Scientist: How does a binder hold a surface where hydrophobic side chains and exposed backbone lie among acidic residues? That is the problem at this site on large ribosomal subunit protein bL21 from Agathobacter rectalis.

The target is: MYAIIATGGKQYKVSEGDIITIEKLGVEAGEKVTFDQVLVVGGDDLKVGDPTVAGATVEASVVKEGRAKKVIVYKYKRKTGYHKKNGHRQAFTQVKIEKING

The starting nanobody is: QVQLQESGGGLVQTGGSLRLSCKASGRTSDIEQMAWSRQAPGKQREFVASILLRLGVSYYSGSVKGRFTVSRDNAKETVYLQMNDLKPEDSAVYYCAAALIQNLKARDGEYDYWGRGTQVTVSS

The predicted pose of the binder on its target:
């Protein structure tokens, strides 16, 4: 069984046990959270939302929060003469998918 | 600049259900989180549940998980707390709270705005 969830303007295909990285939630490690924007529940039967599947949720636990490493786009450095770029580190939350309620 | 108005409180028997509503008005566009807290006489205010409105993520205290459900209707700028299987220890004044986008708080009591509260009383 899998679900497609939406959060932070992005979509994630998830199954129970998956670990995904999403937009920062502001939640401590070990806390449990519930996603309510479930677009698809798939498996033996397919449920497709309009836009969400009514009553469907995904439960997860927070593994950690942090900031991603800086990302430097060297294409522009080679072509335009850029030597370096101050990176913007995106805050993130890593969660483990515990249960899909379809 | 934001006003929160709770409704739906009242007297209910043990095992019963209530649904609380919290309507936000005023400058609501920057609100990212709405939450429910409660305070029983002689006790500290405690977190009940919250929901991140844009992200669609909710959190519950351990004492209410499985019995209470927080939900939202963004078009009405309203958050609900469905309370099922109520127990006498759930009796309290229930407060709605809100936090701005830049002050996301998952479960603590550091919210930017608070309502006046609604009484919930669960009889034995």

Colleague: Nothing here is measured, and every structure and effect on binding is a model's prediction. Numbering runs sequentially along each chain, without an antibody scheme, and residues are the binder's unless I assign them to the target.

Initially, CDR2 makes most of the contacts. Leu52 rests on target Leu25, Val57 on target Leu25, Val33 and Phe35, and Tyr59 on target Val27 and Val33. The backbones of Leu55, Gly56 and Ser58 hydrogen-bond to target Thr7, Asp36 and Thr34, respectively. Arg54, framework Arg72 and CDR3 Arg107 form salt bridges with target Glu23, Asp36 and Glu31, in that order.

Scientist: What does p.Gly56Tyr do in CDR2?

Colleague: Predicted affinity increases, making this the incumbent, the best design so far and the basis for the next trial. Tyrosine keeps glycine's backbone bond to target Asp36 and adds packing against target Gln37, so its ring probably covers surface that glycine leaves bare. Lys65 also gains contact with target Lys32.

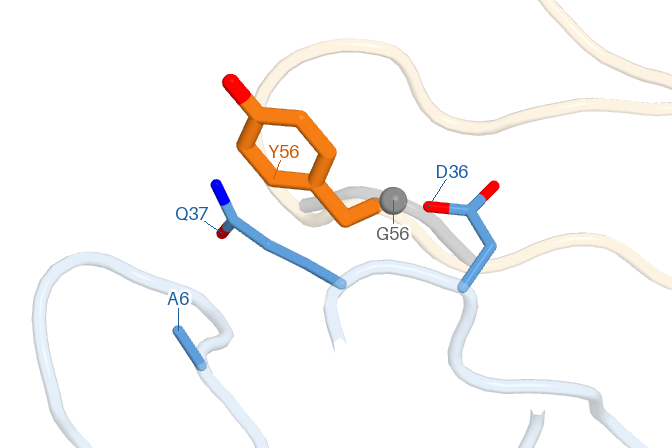
The p.Gly56Tyr mutation beside target Ala6, Asp36 and Gln37, with the old residue gray, the new one orange and the target's residues blue. Dashes in these pictures mark polar contacts in a single prediction; a bond that most other predictions lack is treated as absent in the text.

Scientist: And p.Leu52Tyr, in the same loop?

Colleague: It underperforms in silico, so leucine stays. Packing against target Leu25 gives way to a hydrogen bond with that residue's backbone, apparently a poor exchange for a hydrophobic fit.

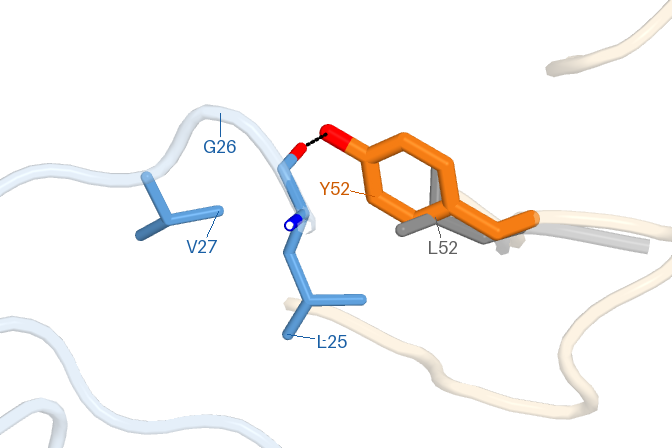
The p.Leu52Tyr mutation near target Leu25, Gly26 and Val27.

Scientist: What about p.Leu52Phe/p.Val57Glu?

Colleague: The calculation strongly disfavors the pair. Both original residues touch target Leu25, and Val57 also reaches target Val33 and Phe35, but the variant cannot be placed reliably. Burying a carboxylate there could be costly, though this trial cannot separate the mutations.

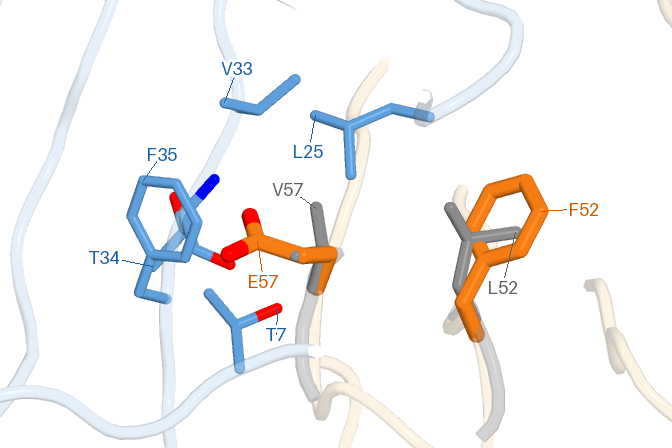
The p.Leu52Phe/p.Val57Glu variant overlaid on the earlier pose, with target Leu25, Val33 and Phe35.

Scientist: How does p.Leu55Thr/p.Tyr56Glu fare?

Colleague: Predicted binding is much weaker, with no dependable binding geometry. In the incumbent, Leu55 bonds to target Thr7 and leans on target Glu23, while Tyr56 meets target Asp36 and Gln37. Reduced packing or repulsion between acids might be responsible, but neither mutation can be singled out.

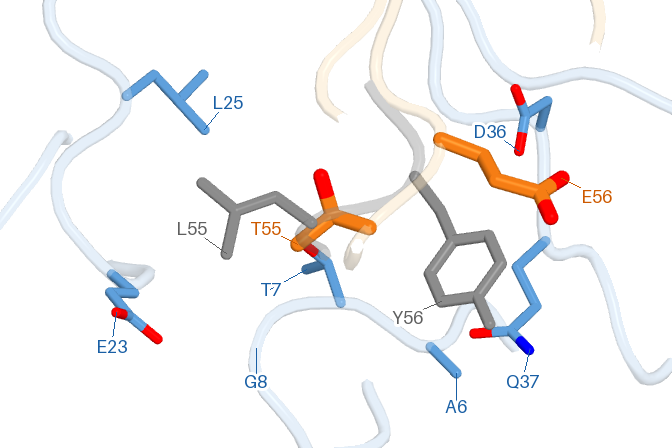
The p.Leu55Thr/p.Tyr56Glu variant overlaid on the earlier pose, with target Thr7, Glu23, Asp36 and Gln37.

Scientist: In CDR3, what comes of p.Asn103Ser?

Colleague: It is computed to be highly favorable and joins Tyr56 in the incumbent. Asparagine has no consistent contact, whereas serine hydrogen-bonds to the backbone of target Gly26. Its neighbors engage too: Gln102 bonds to target Glu23, Leu104 meets target Val33, and Lys105 meets target Val27. The smaller side chain may let the whole loop settle against the target.

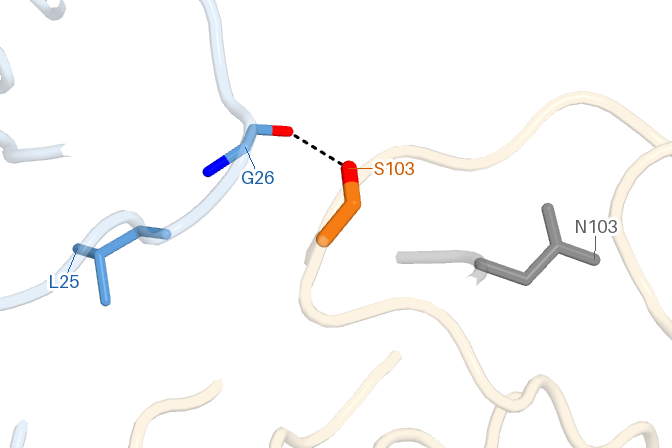
The p.Asn103Ser mutation near target Leu25 and Gly26, with the old binder overlaid on the new pose.

Scientist: Back in CDR2, what about p.Arg54Pro?

Colleague: Predicted affinity decreases sharply. Arginine pairs with target Glu23, and the variant has no trustworthy placement. Proline removes the charge and constrains the backbone, and either could matter.

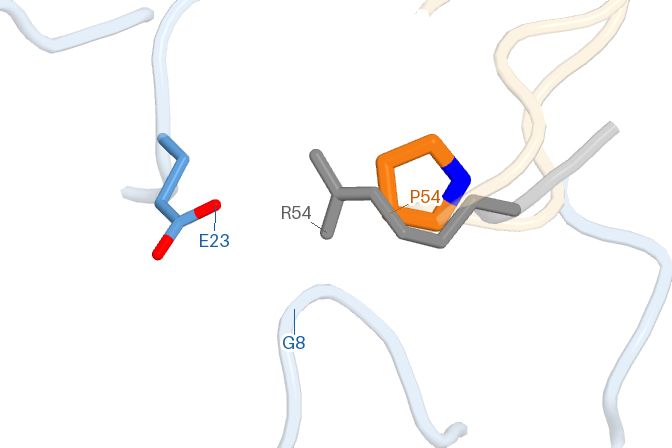
The p.Arg54Pro mutation with target Gly8 and Glu23.

Scientist: And p.Arg54Asn?

Colleague: That is also strongly disfavored by the calculation. Asparagine only grazes target Gly8 and forms no salt bridge to target Glu23. Gln102 loses its bond to the same glutamate, and Leu104 leaves target Val33. Polarity alone seems unable to replace arginine's reach and charge.

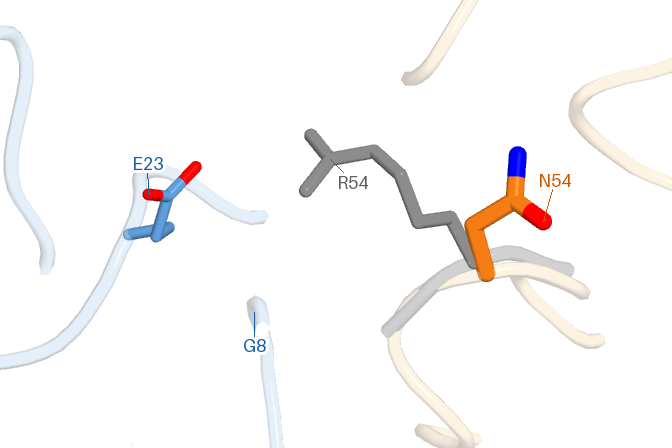
The p.Arg54Asn mutation with target Gly8 and Glu23.

Scientist: What happens with p.Tyr56Lys?

Colleague: It underperforms badly in silico. Tyrosine bonds through its backbone to target Asp36 and lies against target Gln37, while the lysine variant cannot be positioned with confidence. A positive charge near an aspartate sounds attractive, but the ring's packing appears more useful.

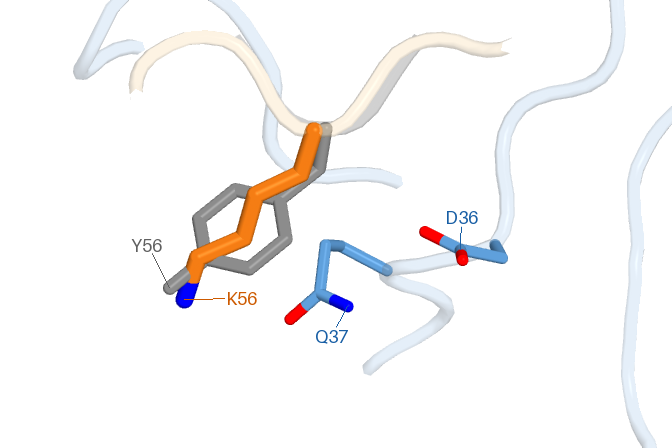
The p.Tyr56Lys mutation beside target Asp36 and Gln37.

Scientist: How about p.Gln102Tyr in CDR3?

Colleague: Predicted binding is far weaker. Like glutamine, tyrosine hydrogen-bonds to target Glu23 and the backbone of target Lys24, and it adds contact with target Leu25. However, Tyr59 comes off target Val27. The bulky ring may disturb the neighboring fit, though the contacts don't explain so large a penalty.

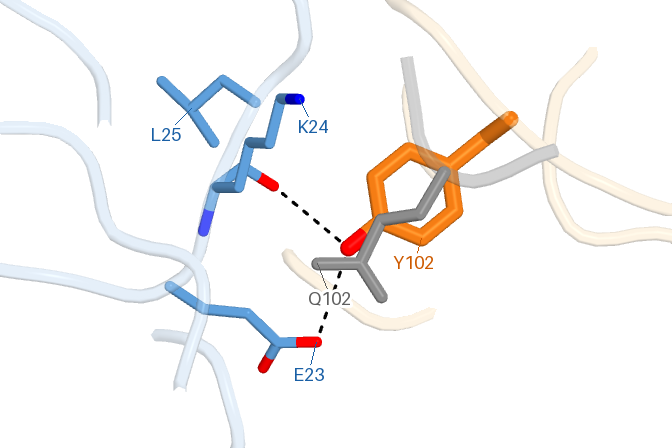
The p.Gln102Tyr mutation with target Glu23, Lys24 and Leu25.

Scientist: What does p.Tyr59Phe do in CDR2?

Colleague: It is computed to be very unfavorable. In the incumbent, Tyr59 lies against target Val27 and Glu31 and hydrogen-bonds to the latter. Phenylalanine touches target Val27 and Val33 but lacks the hydroxyl for that bond. Although Ser58 gains a bond to target Asp36, Gln102 and Ser103 lose their hydrogen bonds to the target. I infer that the hydroxyl helps hold an orientation that suits both loops.

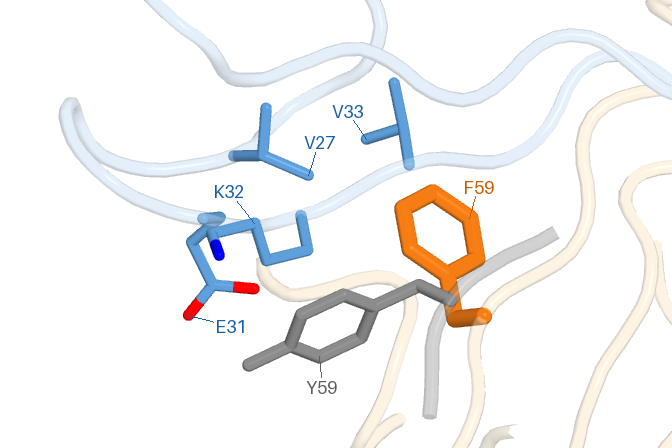
The p.Tyr59Phe mutation near target Val27, Glu31 and Val33.

Scientist: And p.Leu52Phe on its own?

Colleague: There is a large decrease in predicted affinity. Leucine nestles against target Leu25, which phenylalanine scarcely brushes, and Gln102 and Ser103 again lose their hydrogen bonds. Both side chains are hydrophobic, so shape is the likely issue.

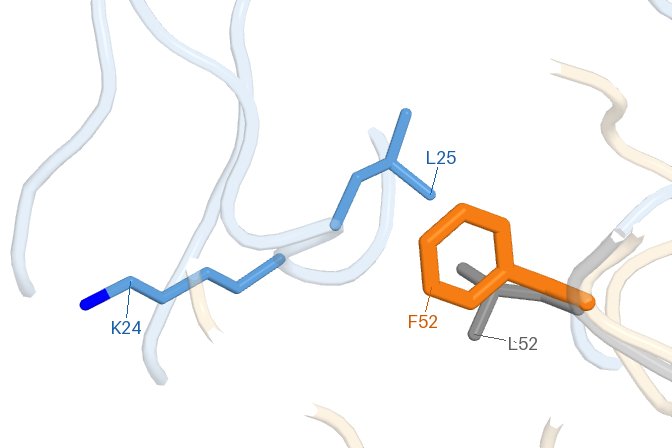
The p.Leu52Phe mutation beside target Lys24 and Leu25.

Scientist: What about p.Leu52Pro?

Colleague: The calculation heavily disfavors it and finds no reliable arrangement for the complex. Together with the aromatic replacements, this suggests that leucine's branched shape particularly suits target Leu25. Proline might also distort the backbone.

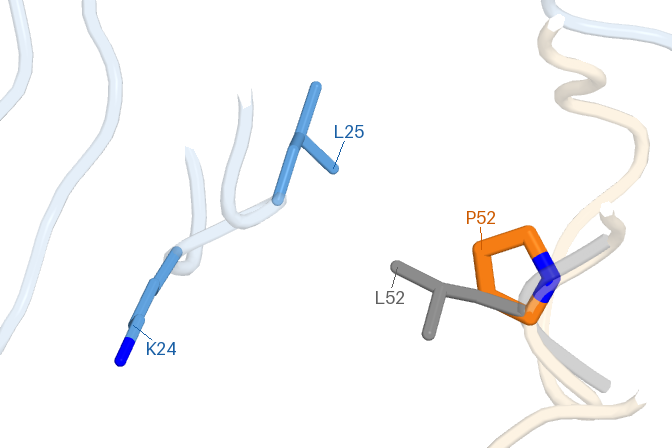
The p.Leu52Pro variant overlaid on the earlier pose, with target Lys24 and Leu25.

Scientist: How does p.Leu55Met compare?

Colleague: Predicted affinity is essentially unchanged, and the incumbent keeps leucine. Methionine preserves the backbone bond to target Thr7 and the contact with target Glu23, adding packing against target Thr7 and Gly8. Meanwhile Gln102 loses its bond to target Glu23, so gains and losses may cancel.

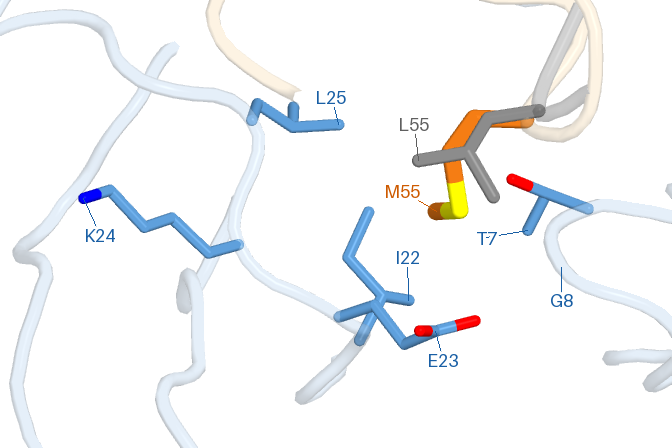
The p.Leu55Met mutation near target Thr7, Gly8 and Glu23.

Scientist: What is the effect of p.Arg54Val?

Colleague: Predicted binding becomes much weaker. The salt bridge to target Glu23 is replaced by a glancing contact with target Gly8. Proline, asparagine and valine all lack a long, positive side chain, which is the simplest explanation for their shared outcome.

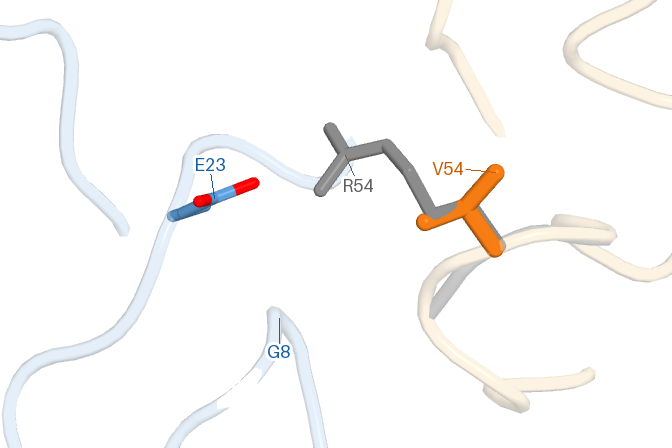
The p.Arg54Val mutation with target Gly8 and Glu23.

Scientist: And p.Gln102Asn in CDR3?

Colleague: It is computed to be unfavorable. The shorter amide keeps the bond to the backbone of target Lys24 but loses the one to target Glu23, and Lys105 parts from target Val27. Glutamine seems to offer enough reach without tyrosine's bulk.

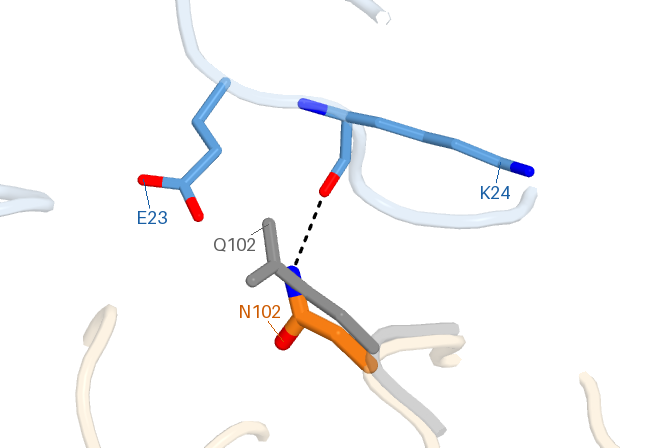
The p.Gln102Asn mutation beside target Glu23 and Lys24.

Scientist: What follows from p.Ser58Phe in CDR2?

Colleague: Predicted affinity decreases steeply. Serine pairs backbone to backbone with target Thr34, while the variant's placement is uncertain. That bond needs no particular side chain, but a large ring might prevent the close approach it requires.

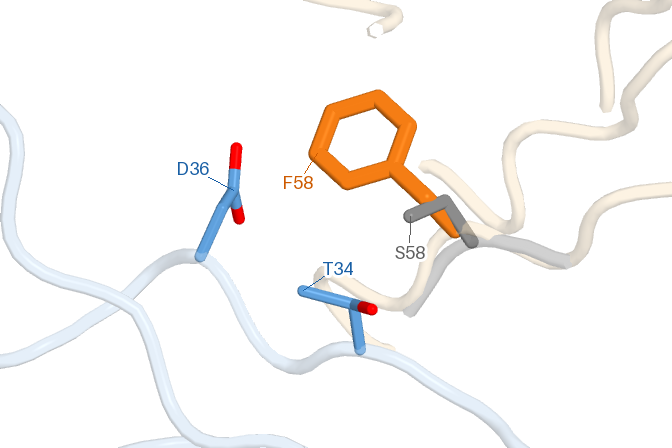
The p.Ser58Phe mutation near target Thr34 and Asp36.

Scientist: In CDR1, what about p.Ser29Phe/p.Asp30Gly?

Colleague: The pair outperforms the incumbent in silico and is carried forward. Neither position touches the target consistently, before or after, and Leu104 loses contact with target Val33, so the contacts don't explain the gain. Altered loop shape or less negative charge is conceivable, but neither mutation can take the credit alone.

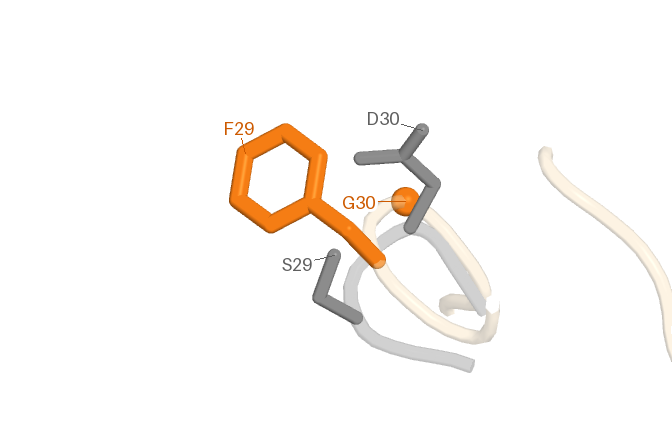
The p.Ser29Phe/p.Asp30Gly mutations, with no target residue near enough to be drawn.

Scientist: And p.Leu52Phe/p.Val57His in CDR2?

Colleague: It is strongly disfavored by the calculation, and the incumbent stands. The original residues together cover target Leu25, Val33 and Phe35, whereas the variant has no credible docked position. Phenylalanine alone is already costly in an earlier trial, so histidine's share is unclear.

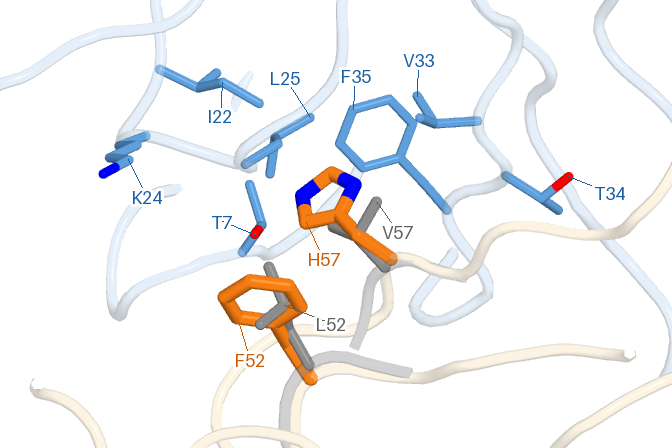
The p.Leu52Phe/p.Val57His variant overlaid on the earlier pose, with target Leu25, Val33 and Phe35.

Scientist: Which design is best overall?

Colleague: The one carrying p.Ser29Phe/p.Asp30Gly/p.Gly56Tyr/p.Asn103Ser. Its predicted binding is much stronger than the starting design's, and its interface is modelled with confidence.

Its sequence is: QVQLQESGGGLVQTGGSLRLSCKASGRTFGIEQMAWSRQAPGKQREFVASILLRLYVSYYSGSVKGRFTVSRDNAKETVYLQMNDLKPEDSAVYYCAAALIQSLKARDGEYDYWGRGTQVTVSS

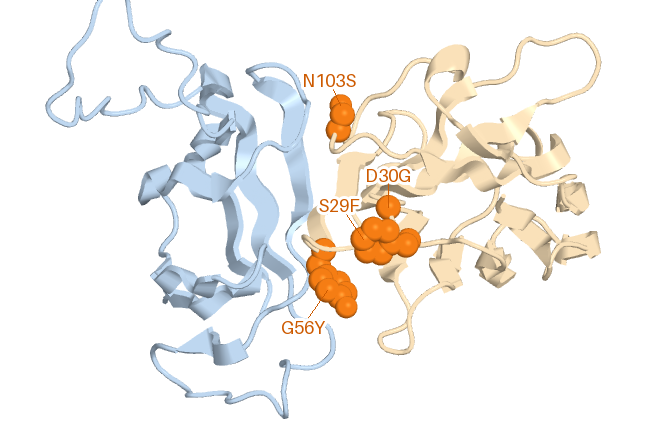
The whole final complex, with the target pale blue, the binder pale orange and the side chains that differ from the start as orange spheres.

Scientist: So what does this target want from a binder?

Colleague: The predictions favor a CDR2 whose backbone bonds to target Thr7, Thr34 and Asp36, with aliphatic Leu52 and Val57 covering the hydrophobic patch around target Leu25. Around that core, they favor a long, positive Arg54 for target Glu23, an aromatic Tyr56 against target Gln37, and the Tyr59 hydroxyl for target Glu31. Position 55 accepts leucine or methionine.

In CDR3, they favor Gln102 reaching target Glu23 and Lys24, and a small, polar Ser103 at target Gly26. In the final model, the backbones of Leu104 and Lys105 bond to target Leu25 and Gly26, both residues lie against target Val27, and Lys105 forms salt bridges with target Glu28 and Glu31, though no trial varies those positions. Phe29 and Gly30 are supported only as a pair.

The predictions argue against rings at 52, 58 and 102, a shorter amide at 102, neutral residues at 54, lysine at 56 and removal of the hydroxyl at 59. Polar replacements at 57 are suspect, but appear only alongside another mutation. Overall, the calculation prefers side chains that let both loops sit against the target at once.